# Editing a minibinder against a bacterial glutathione peroxidase

The starting design is an 81-residue minibinder that lays its third and fourth helices, plus the loop between them, against a glutathione peroxidase from Gammaproteobacteria. All structures here are predicted, and every binding outcome is computed from them rather than measured.

Target sequence: MMHVHEYMFRSIRGVTLSLERWTGQPLLLVNTASESQFAHQLRKLQELNQEYMPSGLIVLGIPCNDFGDKEPLDGDDLDAHYWDTHRVNFPITEKVEIIGPRPHPLFIALREEYSNDILPTGNFFKYLFDREGDLLEHWPSEIEPDDSAVHHQIERNVSSWYL

Starting binder: MLERLKAMSLEELKAYFDREIEEHGLPPAVIASNNAFKNNLEMIRATDRNPDVLSPQSRALWDKVIEAHYRRVQAAIEAAR

Computed backbone of the complex, before any changes:
């Protein structure tokens, strides 16, 4: 069984980002693309971050160009775009592949555990992992971060664990 | 007290809450919450472009994280009586 906290990325600034540091905290992972028709969701994810980080939620953005070439920027330009244009201050990884020739190990493990159907088929798929690193729920692109279903699942998994 | 906490450094905040948990013998769930609190403040500082002077949005989140944790710890102290 895969546990999300066992994986690592490089941050958008090129520093090692081990998810192990967030063991015991729920994580919302989202594959992002800043030039997608869904890019407005970045600000809604920032709003989720502002609302739920005090309760222990970690929002993690994972830039990916695999779904329609909607994340073409790299390096410092990518970092500046997320900060300056979208005002994102939750953690963002370096750009990764999900369905390309070298998928990030987390997505390989997801496919192996839950089949190919679990993987994103578009930009802004959302995956909620519990405090133990197990997948609780996922949502496709069309489900907005402010959807009541998303809030409901987050609230069930943050409030009960903080007292 | 909350205004004092908002004026503290990260290291002072860690020490304050570690002491409160120890002095009141608070349970493992509060210790876990305290670890999450520390991680959250570290992450807010790490993701800001100027870690010495937080941007307004990062400062707002920082203060919310402190307030929420203070309230949780105070509630846990009250429940332990």
């Amino acid at each position: 069984m895969m546990h999300v906290h066992e994986y690592m990325f490089r941050s958008i600034r090129g520093v090692t980002l081990s998810l192990e540091r967030w063991t015991g905290q729920p994580l919302l992972l989202v594959n992002t693309a800043s030039e997608s028709q869904f890019a407005h969701q970045l600000r809604k994810l920032q709003e989720l971050n502002q609302e739920y980080m005090p309760s222990g939620l970690i929002v993690l953005g994972i830039p990916c160009n695999d779904f329609g070439d909607k994340e073409p920027l790299d390096g410092d330009d990518l970092d500046a775009h997320y900060w300056d244009t979208h005002r994102v201050n939750f953690p963002i990884t370096e750009k990764v592949e999900i369905i390309g020739p070298r998928p990030h190990p987390l997505f390989i493990a997801l496919r192996e555990e839950y089949s190919n159907d679990i993987l994103p088929t578009g930009n802004f798929f959302k995956y909620l992992f519990d405090r133990e690193g197990d997948l609780l729920e996922h949502w496709p692109s069309e489900i907005e971060p402010d959807d009541s279903a998303v809030h409901h699942q987050i609230e069930r998994n943050v409030s009960s664990w903080y007292l | 007290m909350l205004e004092r906490l908002k004026a503290m450094s990260l290291e002072e905040l860690k020490a304050y809450f570690d002491r409160e948990i120890e002095e009141h013998g608070l349970p493992p769930a509060v210790i876990a919450s305290n670890n999450a609190f520390k991680n959250n403040l570290e992450m807010i500082r790490a993701t800001d472009r100027n870690p010495d002077v937080l941007s307004p949005q990062s400062r707002a989140l920082w203060d919310k994280v402190i307030e929420a944790h203070y309230r949780r710890v105070q509630a846990a102290i009250e429940a332990a009586r």

In the middle of the interface, binder Asn40, Met43, Ile44 and Leu61 surround target Met53, while binder Val65 and Ala68 rest on target Pro54. On one side, binder Arg72 hydrogen-bonds to the backbone of that proline and leans on target Tyr162. On the other, the binder's loop covers target Trp83, placing binder Arg49 near both Asp79 and Arg13 of the target.

## 1. A75F

Introduced into this binder, A75F is predicted to be neutral for binding. Position 75, on helix 4, makes no lasting contact with the target as either alanine or phenylalanine, so the added ring apparently has nothing to grip. The starting design remains the running best.

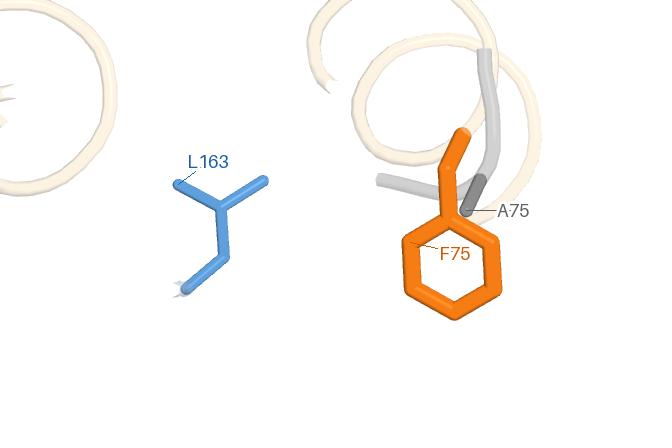
A75F near target Leu163, with the old side chain in gray, the new one in orange and the target in blue. Only one of the repeated predictions is pictured each time, with dashes for its possible hydrogen bonds; the description keeps to bonds found in a majority of the models.

## 2. K64V and A76M

K64V with A76M leaves predicted binding about unchanged. Both lie on helix 4, where residue 64 only grazes target Gln50 and Pro54 before and after, and residue 76 stays clear of the target. Binder Gln57 and Ser58 lose hydrogen bonds to target Gln50 and Asn89 at no evident cost. Neither edit is kept.

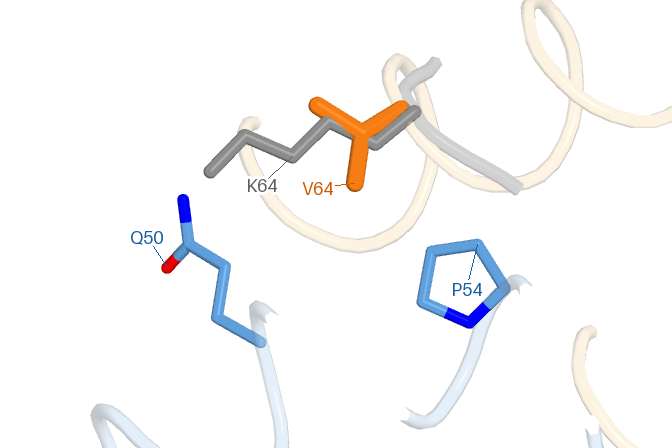
K64V beside target Gln50 and Pro54.

## 3. M43Q and R49H

With M43Q and R49H, the binder is expected to bind more strongly than the running best. In the loop, Arg49 has a salt bridge to target Asp79 but sits close to the positive charge of target Arg13. His49 hydrogen-bonds to both and still lies against target Trp83. On helix 3, Gln43 gives up methionine's contact with target Met53, keeps target Trp22 and Pro91, and adds a hydrogen bond to target Arg21.

A mostly neutral histidine plausibly relieves charge repulsion, though either edit could be responsible. Both carry forward.

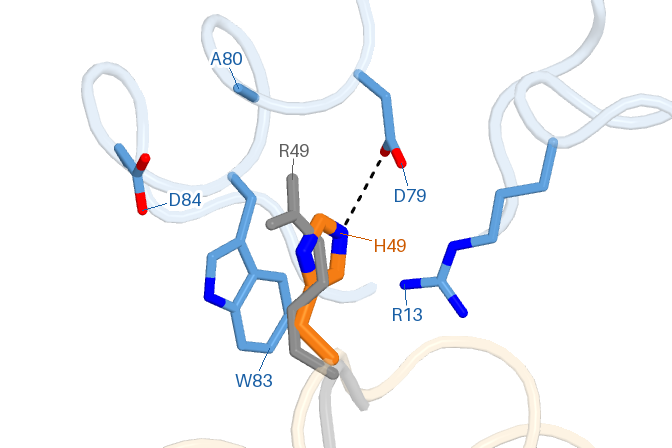
R49H among target Arg13, Asp79 and Trp83.

## 4. S33N, T47E, S55G and V65L

The modelled interface with S33N, T47E, S55G and V65L is likely worse than that of the running best. Three edits add contacts: Asn33 with target Trp161 and Tyr162, Glu47 with target Pro91, and Leu65 with target Met53. Gly55, however, loses serine's contact with target Trp83, and binder Asn40 and Asp48 lose hydrogen bonds.

Glycine may loosen the loop, and a charge at 47 may be costly against the target's nonpolar Phe90 and Pro91. The four edits can't be separated, and all are dropped.

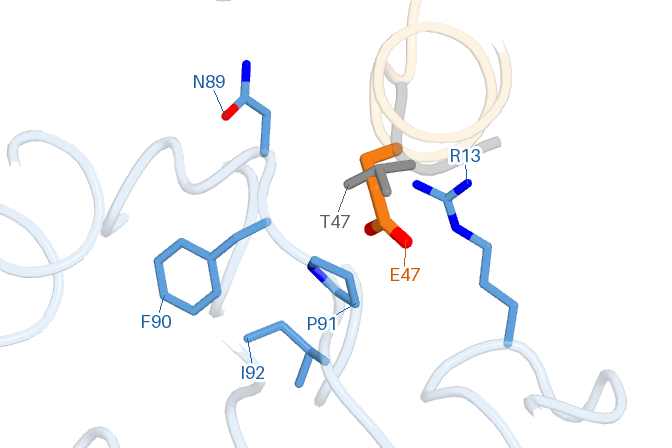
T47E with target Arg13, Asn89, Phe90 and Pro91.

## 5. T47E, H49L, S55I and R72E

On this prediction, T47E, H49L, S55I and R72E would make binding much weaker. The variant can't be placed reliably on the target, so its contacts are unknown. Chemically, Leu49 cannot reproduce histidine's hydrogen bonds to target Arg13 and Asp79, and Glu72 cannot donate one to the backbone of target Pro54. Either could contribute. The running best stands.

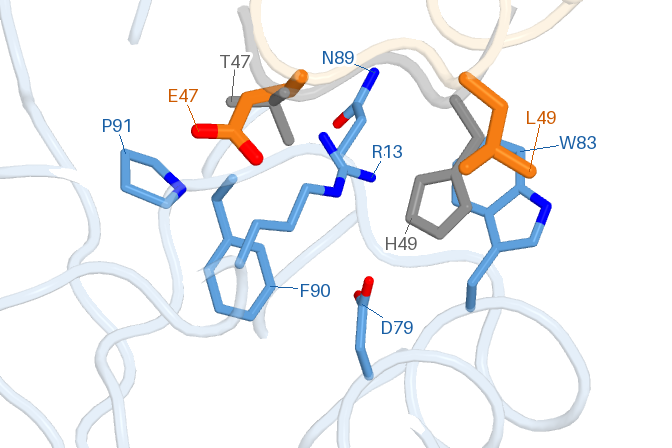
T47E and H49L, shown with target Arg13, Asp79, Trp83 and Asn89.

## 6. N40S

N40S is a predicted improvement for binding. On helix 3, Asn40 hydrogen-bonds to target Gln25 and the backbone of target Met53. Serine gives up both bonds but still touches Met53, and neighbouring binder Asn39 now bonds to Gln25.

The smaller side chain may let the helix settle more comfortably. It's a useful reminder that losing hydrogen bonds need not hurt. Ser40 joins the running best.

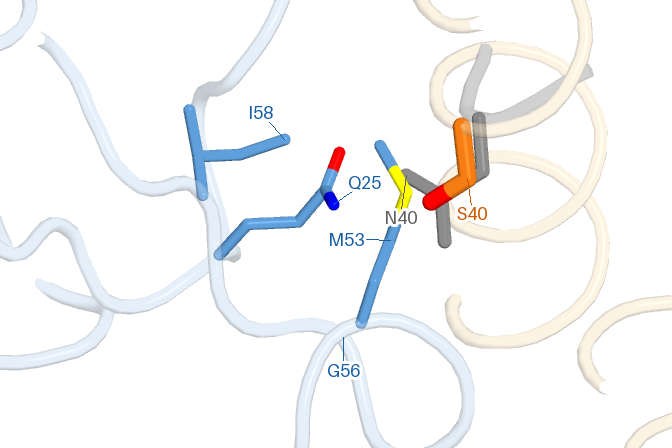
N40S facing target Gln25, Met53, Gly56 and Ile58.

## 7. S33Q, A46E, S55D and A60E

Together, S33Q, A46E, S55D and A60E strengthen predicted binding. In the loop, Asp55 keeps serine's contact with target Trp83 and adds a salt bridge to target Arg87. On helix 3, Glu46 pairs with target Arg21, as does the unedited binder Glu42, while residue 33 shifts from target Tyr162 to Trp161. Glu60, like the alanine it replaces, only skims target Gln50.

Matching the target's arginines with acids is a reasonable explanation, but this variant doesn't say which edit matters. All four carry forward.

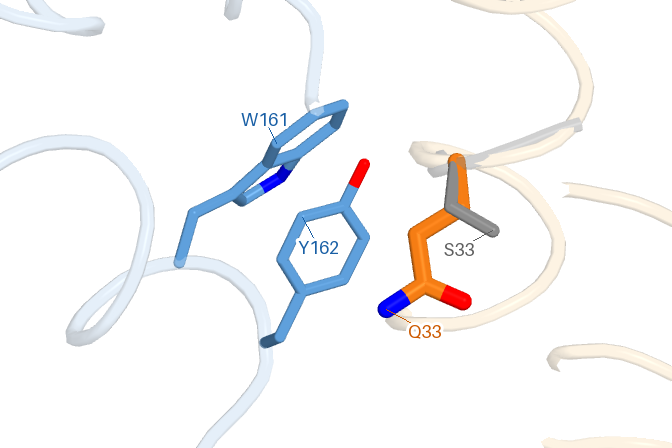
S33Q beside target Trp161 and Tyr162.

## 8. E46R

With E46R, the binder is predicted to bind about as strongly as the running best. The reversal puts a positive charge near target Arg21, which loses its salt bridges to binder residues 42 and 46 but gains a hydrogen bond with binder Gln43. The backbone of residue 46 still bonds to target Arg13. Those salt bridges therefore seem dispensable, perhaps because water competes for them. Glu46 stays.

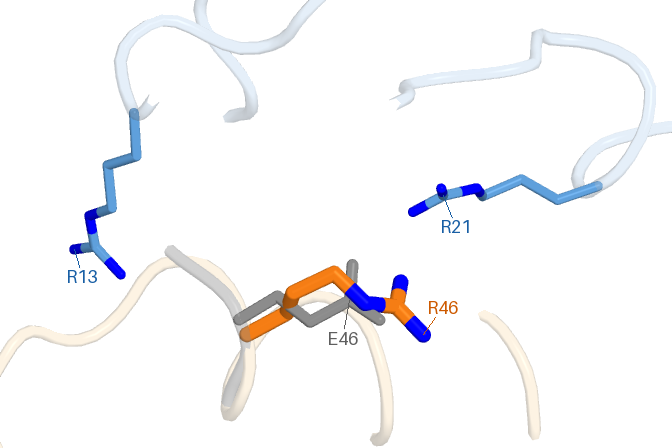
E46R near target Arg13 and Arg21.

## 9. H49R, D55E, E60P and R72N

For H49R, D55E, E60P and R72N, the computed interface is likely far worse than that of the running best. Arg49 again brings like charge near target Arg13 and loses histidine's hydrogen bonds. Glu55, though still acidic, misses target Arg87. Asn72 bonds to target Tyr162 instead of the target's Pro54 backbone, and Pro60 puts a helix-disrupting residue into helix 4. Any of these could hurt, and none is kept.

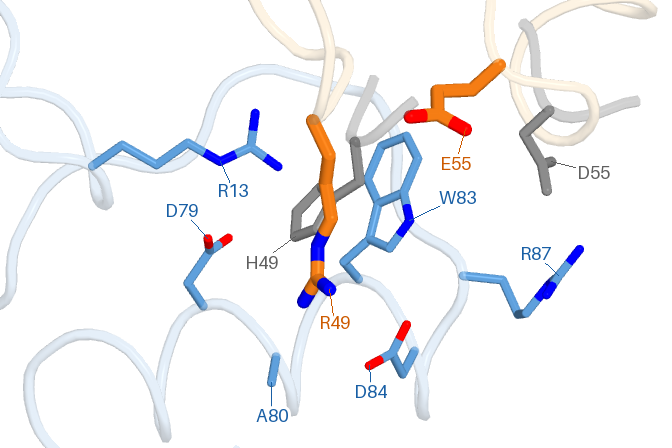
H49R and D55E around target Arg13, Asp79, Trp83 and Arg87.

## 10. Q33K and D48H

As modelled, Q33K with D48H would make binding weaker. Lys33 stays against target Trp161 and adds a hydrogen bond to its backbone. In the loop, His48 stays against target Trp83 and gains a backbone hydrogen bond to target Arg13. Binder Glu42 loses its salt bridge, but variant 8 tolerates that, so the contacts don't explain the decline. Both edits are dropped.

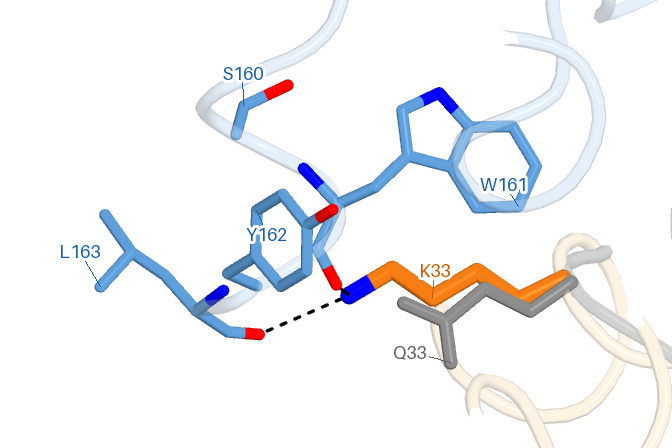
Q33K alongside target Ser160, Trp161, Tyr162 and Leu163.

## 11. E46L

Introduced into the running best, E46L is computed to be a neutral change. Leucine loses the salt bridge to target Arg21 and keeps the backbone hydrogen bond to target Arg13. Acidic, basic and nonpolar residues all fare alike here, which suggests that position 46 contributes mainly through its backbone. Glu46 is retained.

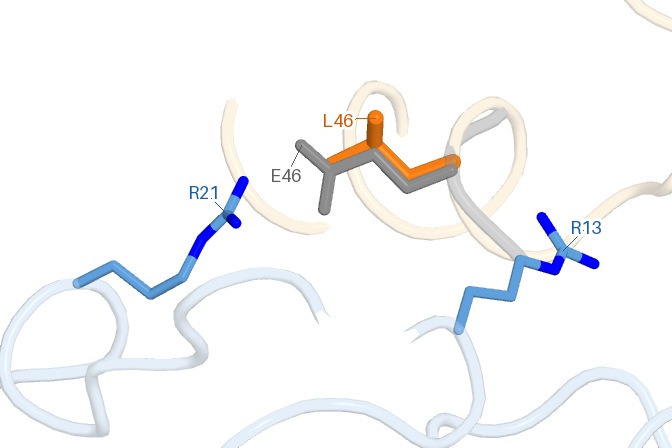
E46L with target Arg13 and Arg21.

## 12. S40Y and T47Q

S40Y with T47Q greatly weakens predicted binding. Tyr40 reaches further than serine, touching target Gly56 and Ile58 and making new hydrogen bonds, while Gln47 adds contact with target Pro91. Meanwhile, binder Asn39 loses target Gln25, binder Glu42 loses target Arg21, and binder Val65 loses target Met53.

Two larger side chains on the contact face of helix 3 may disturb how the whole binder sits, though their shares are unknown. Neither carries forward.

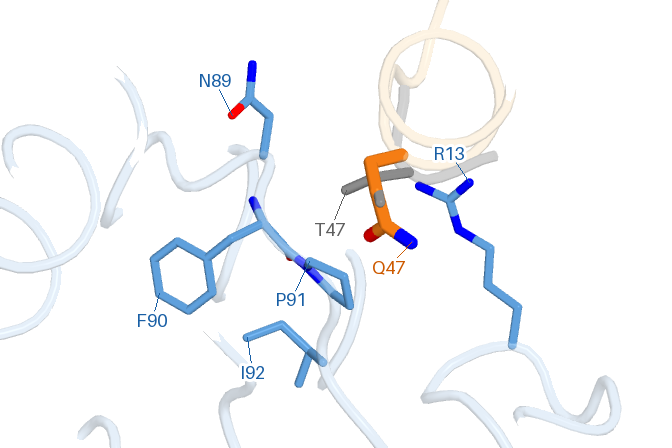
T47Q against target Arg13, Asn89, Phe90 and Pro91.

## 13. N39E and R72M

Carrying N39E and R72M, the binder is expected to bind far more weakly than the running best. Asn39, on helix 3, hydrogen-bonds to the target's Gln25 and Arg21 backbone and touches its Trp22. Glu39 trades all that for a salt bridge to Arg21, which binder Glu42 loses. Met72 cannot bond to the backbone of target Pro54 and only brushes target Tyr162 and Leu163.

Both edits remove hydrogen bonds to the target's backbone, a plausible source of the loss. Both are discarded.

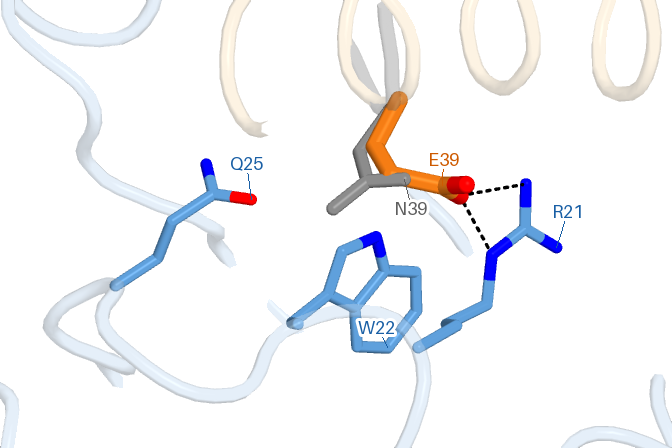
N39E beside target Arg21, Trp22 and Gln25.

## 14. D55Y

The predicted interface with D55Y is likely worse than that of the running best. Tyrosine lies against target Trp83 and Arg87 but cannot form aspartate's salt bridge, and binder Asp48 loses its contact with Trp83. Because the edit comes alone, it supports the idea that a short acid suits this loop position better than a large ring. Asp55 stays.

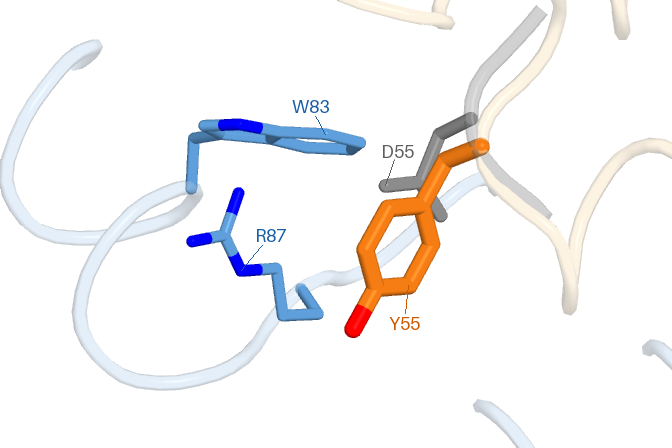
D55Y next to target Trp83 and Arg87.

## 15. Q43L, I44F, K64Y and R72K

On this prediction, Q43L, I44F, K64Y and R72K would make binding much weaker. No trustworthy bound arrangement emerges, so only the old contacts offer clues. Gln43 and Ile44 sit against target Trp22, Pro91 and Met53, where new shapes may fit poorly, and lysine may not reproduce arginine's hold on target Pro54 and Tyr162. The running best is unchanged.

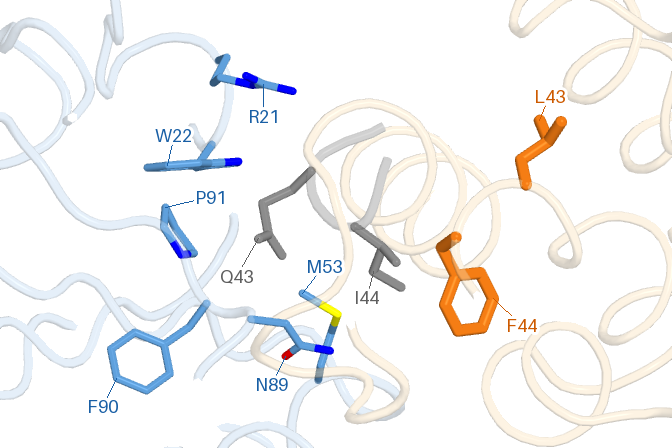
Q43L and I44F laid onto the earlier design's pose, near target Trp22, Met53 and Pro91.

## 16. E60N

E60N is a neutral change for predicted binding. Glutamate and asparagine alike make only glancing contact with target Gln50, so the charge at this helix 4 position seems unimportant. Binder Gln57 loses its backbone hydrogen bond to Gln50 and binder Leu61 leaves target Asn49, without apparent penalty. Glu60 is retained.

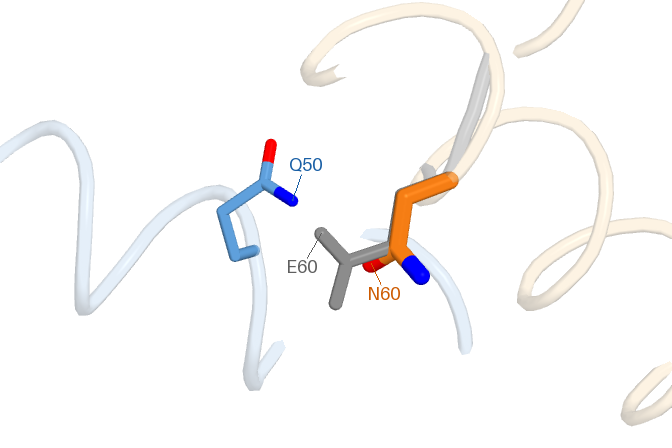
E60N near target Gln50.

## 17. I44F

I44F alone weakens modelled binding. Both side chains reach from helix 3 to target Met53, so the ring gains no new partner. Binder Glu42 loses its salt bridge and binder Gln57 a backbone hydrogen bond, but each loss also appears in neutral variants. The contacts leave the cause open, though phenylalanine may simply be too bulky here. Ile44 stays.

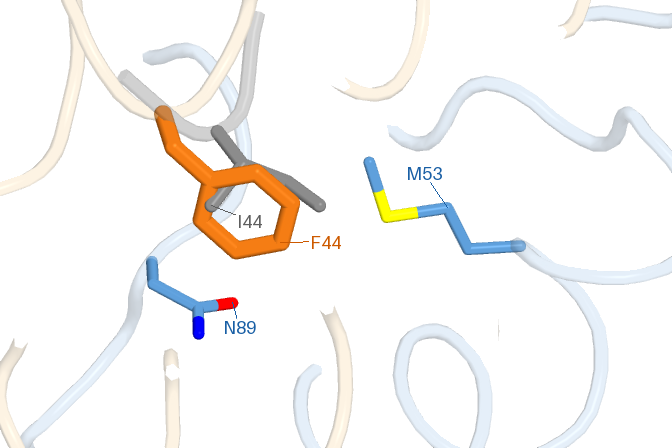
I44F beside target Met53 and Asn89.

## The resulting design

The overall best is variant 7, which carries S33Q, N40S, M43Q, A46E, R49H, S55D and A60E. Its interface is confidently modelled, and it is predicted to bind far better than the starting design.

Final binder: MLERLKAMSLEELKAYFDREIEEHGLPPAVIAQNNAFKNSLEQIRETDHNPDVLDPQSRELWDKVIEAHYRRVQAAIEAAR

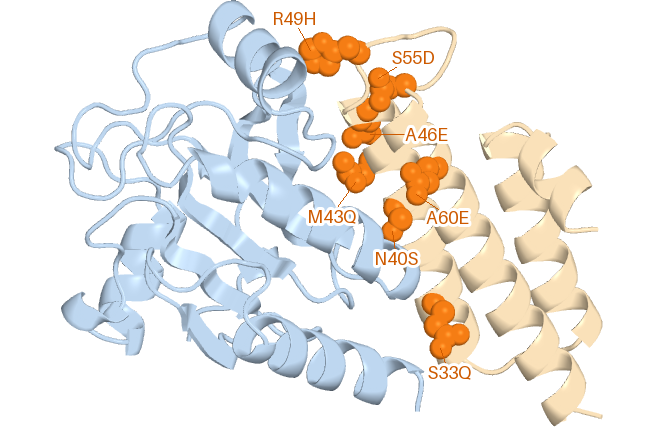
The whole final complex, with the target in pale blue, the binder in pale orange and side chains that differ from the start as orange spheres.

## What this target wants

The predictions favor a compact nonpolar centre over target Met53 and Pro54, supplied here by binder Ile44, Leu61, Val65 and Ala68. Single edits support isoleucine over phenylalanine at 44, and the smaller serine over asparagine beside it at 40.

Around target Trp83, they favor a loop that suits the nearby charges. Binder Asp55 offers a short acid to target Arg87, and binder His49 hydrogen-bonds to both Arg13 and Asp79 of the target. The histidine shares its credit with binder Gln43, a polar residue lying on target Trp22 and Pro91.

They also favor keeping binder Asn39 and Arg72, which hydrogen-bond to the target's backbone, and the compact Thr47 against target Asn89 and Phe90. Every variant that replaces one of these fares worse, although always alongside other edits.

Binder positions 46, 60, 64, 75 and 76 tolerate the substitutions tried in the neutral variants but gain nothing from them. On these predictions, the things to avoid are aromatic bulk at 44 and 55 and, less certainly, a large residue at 40, arginine at 49 and proline in helix 4.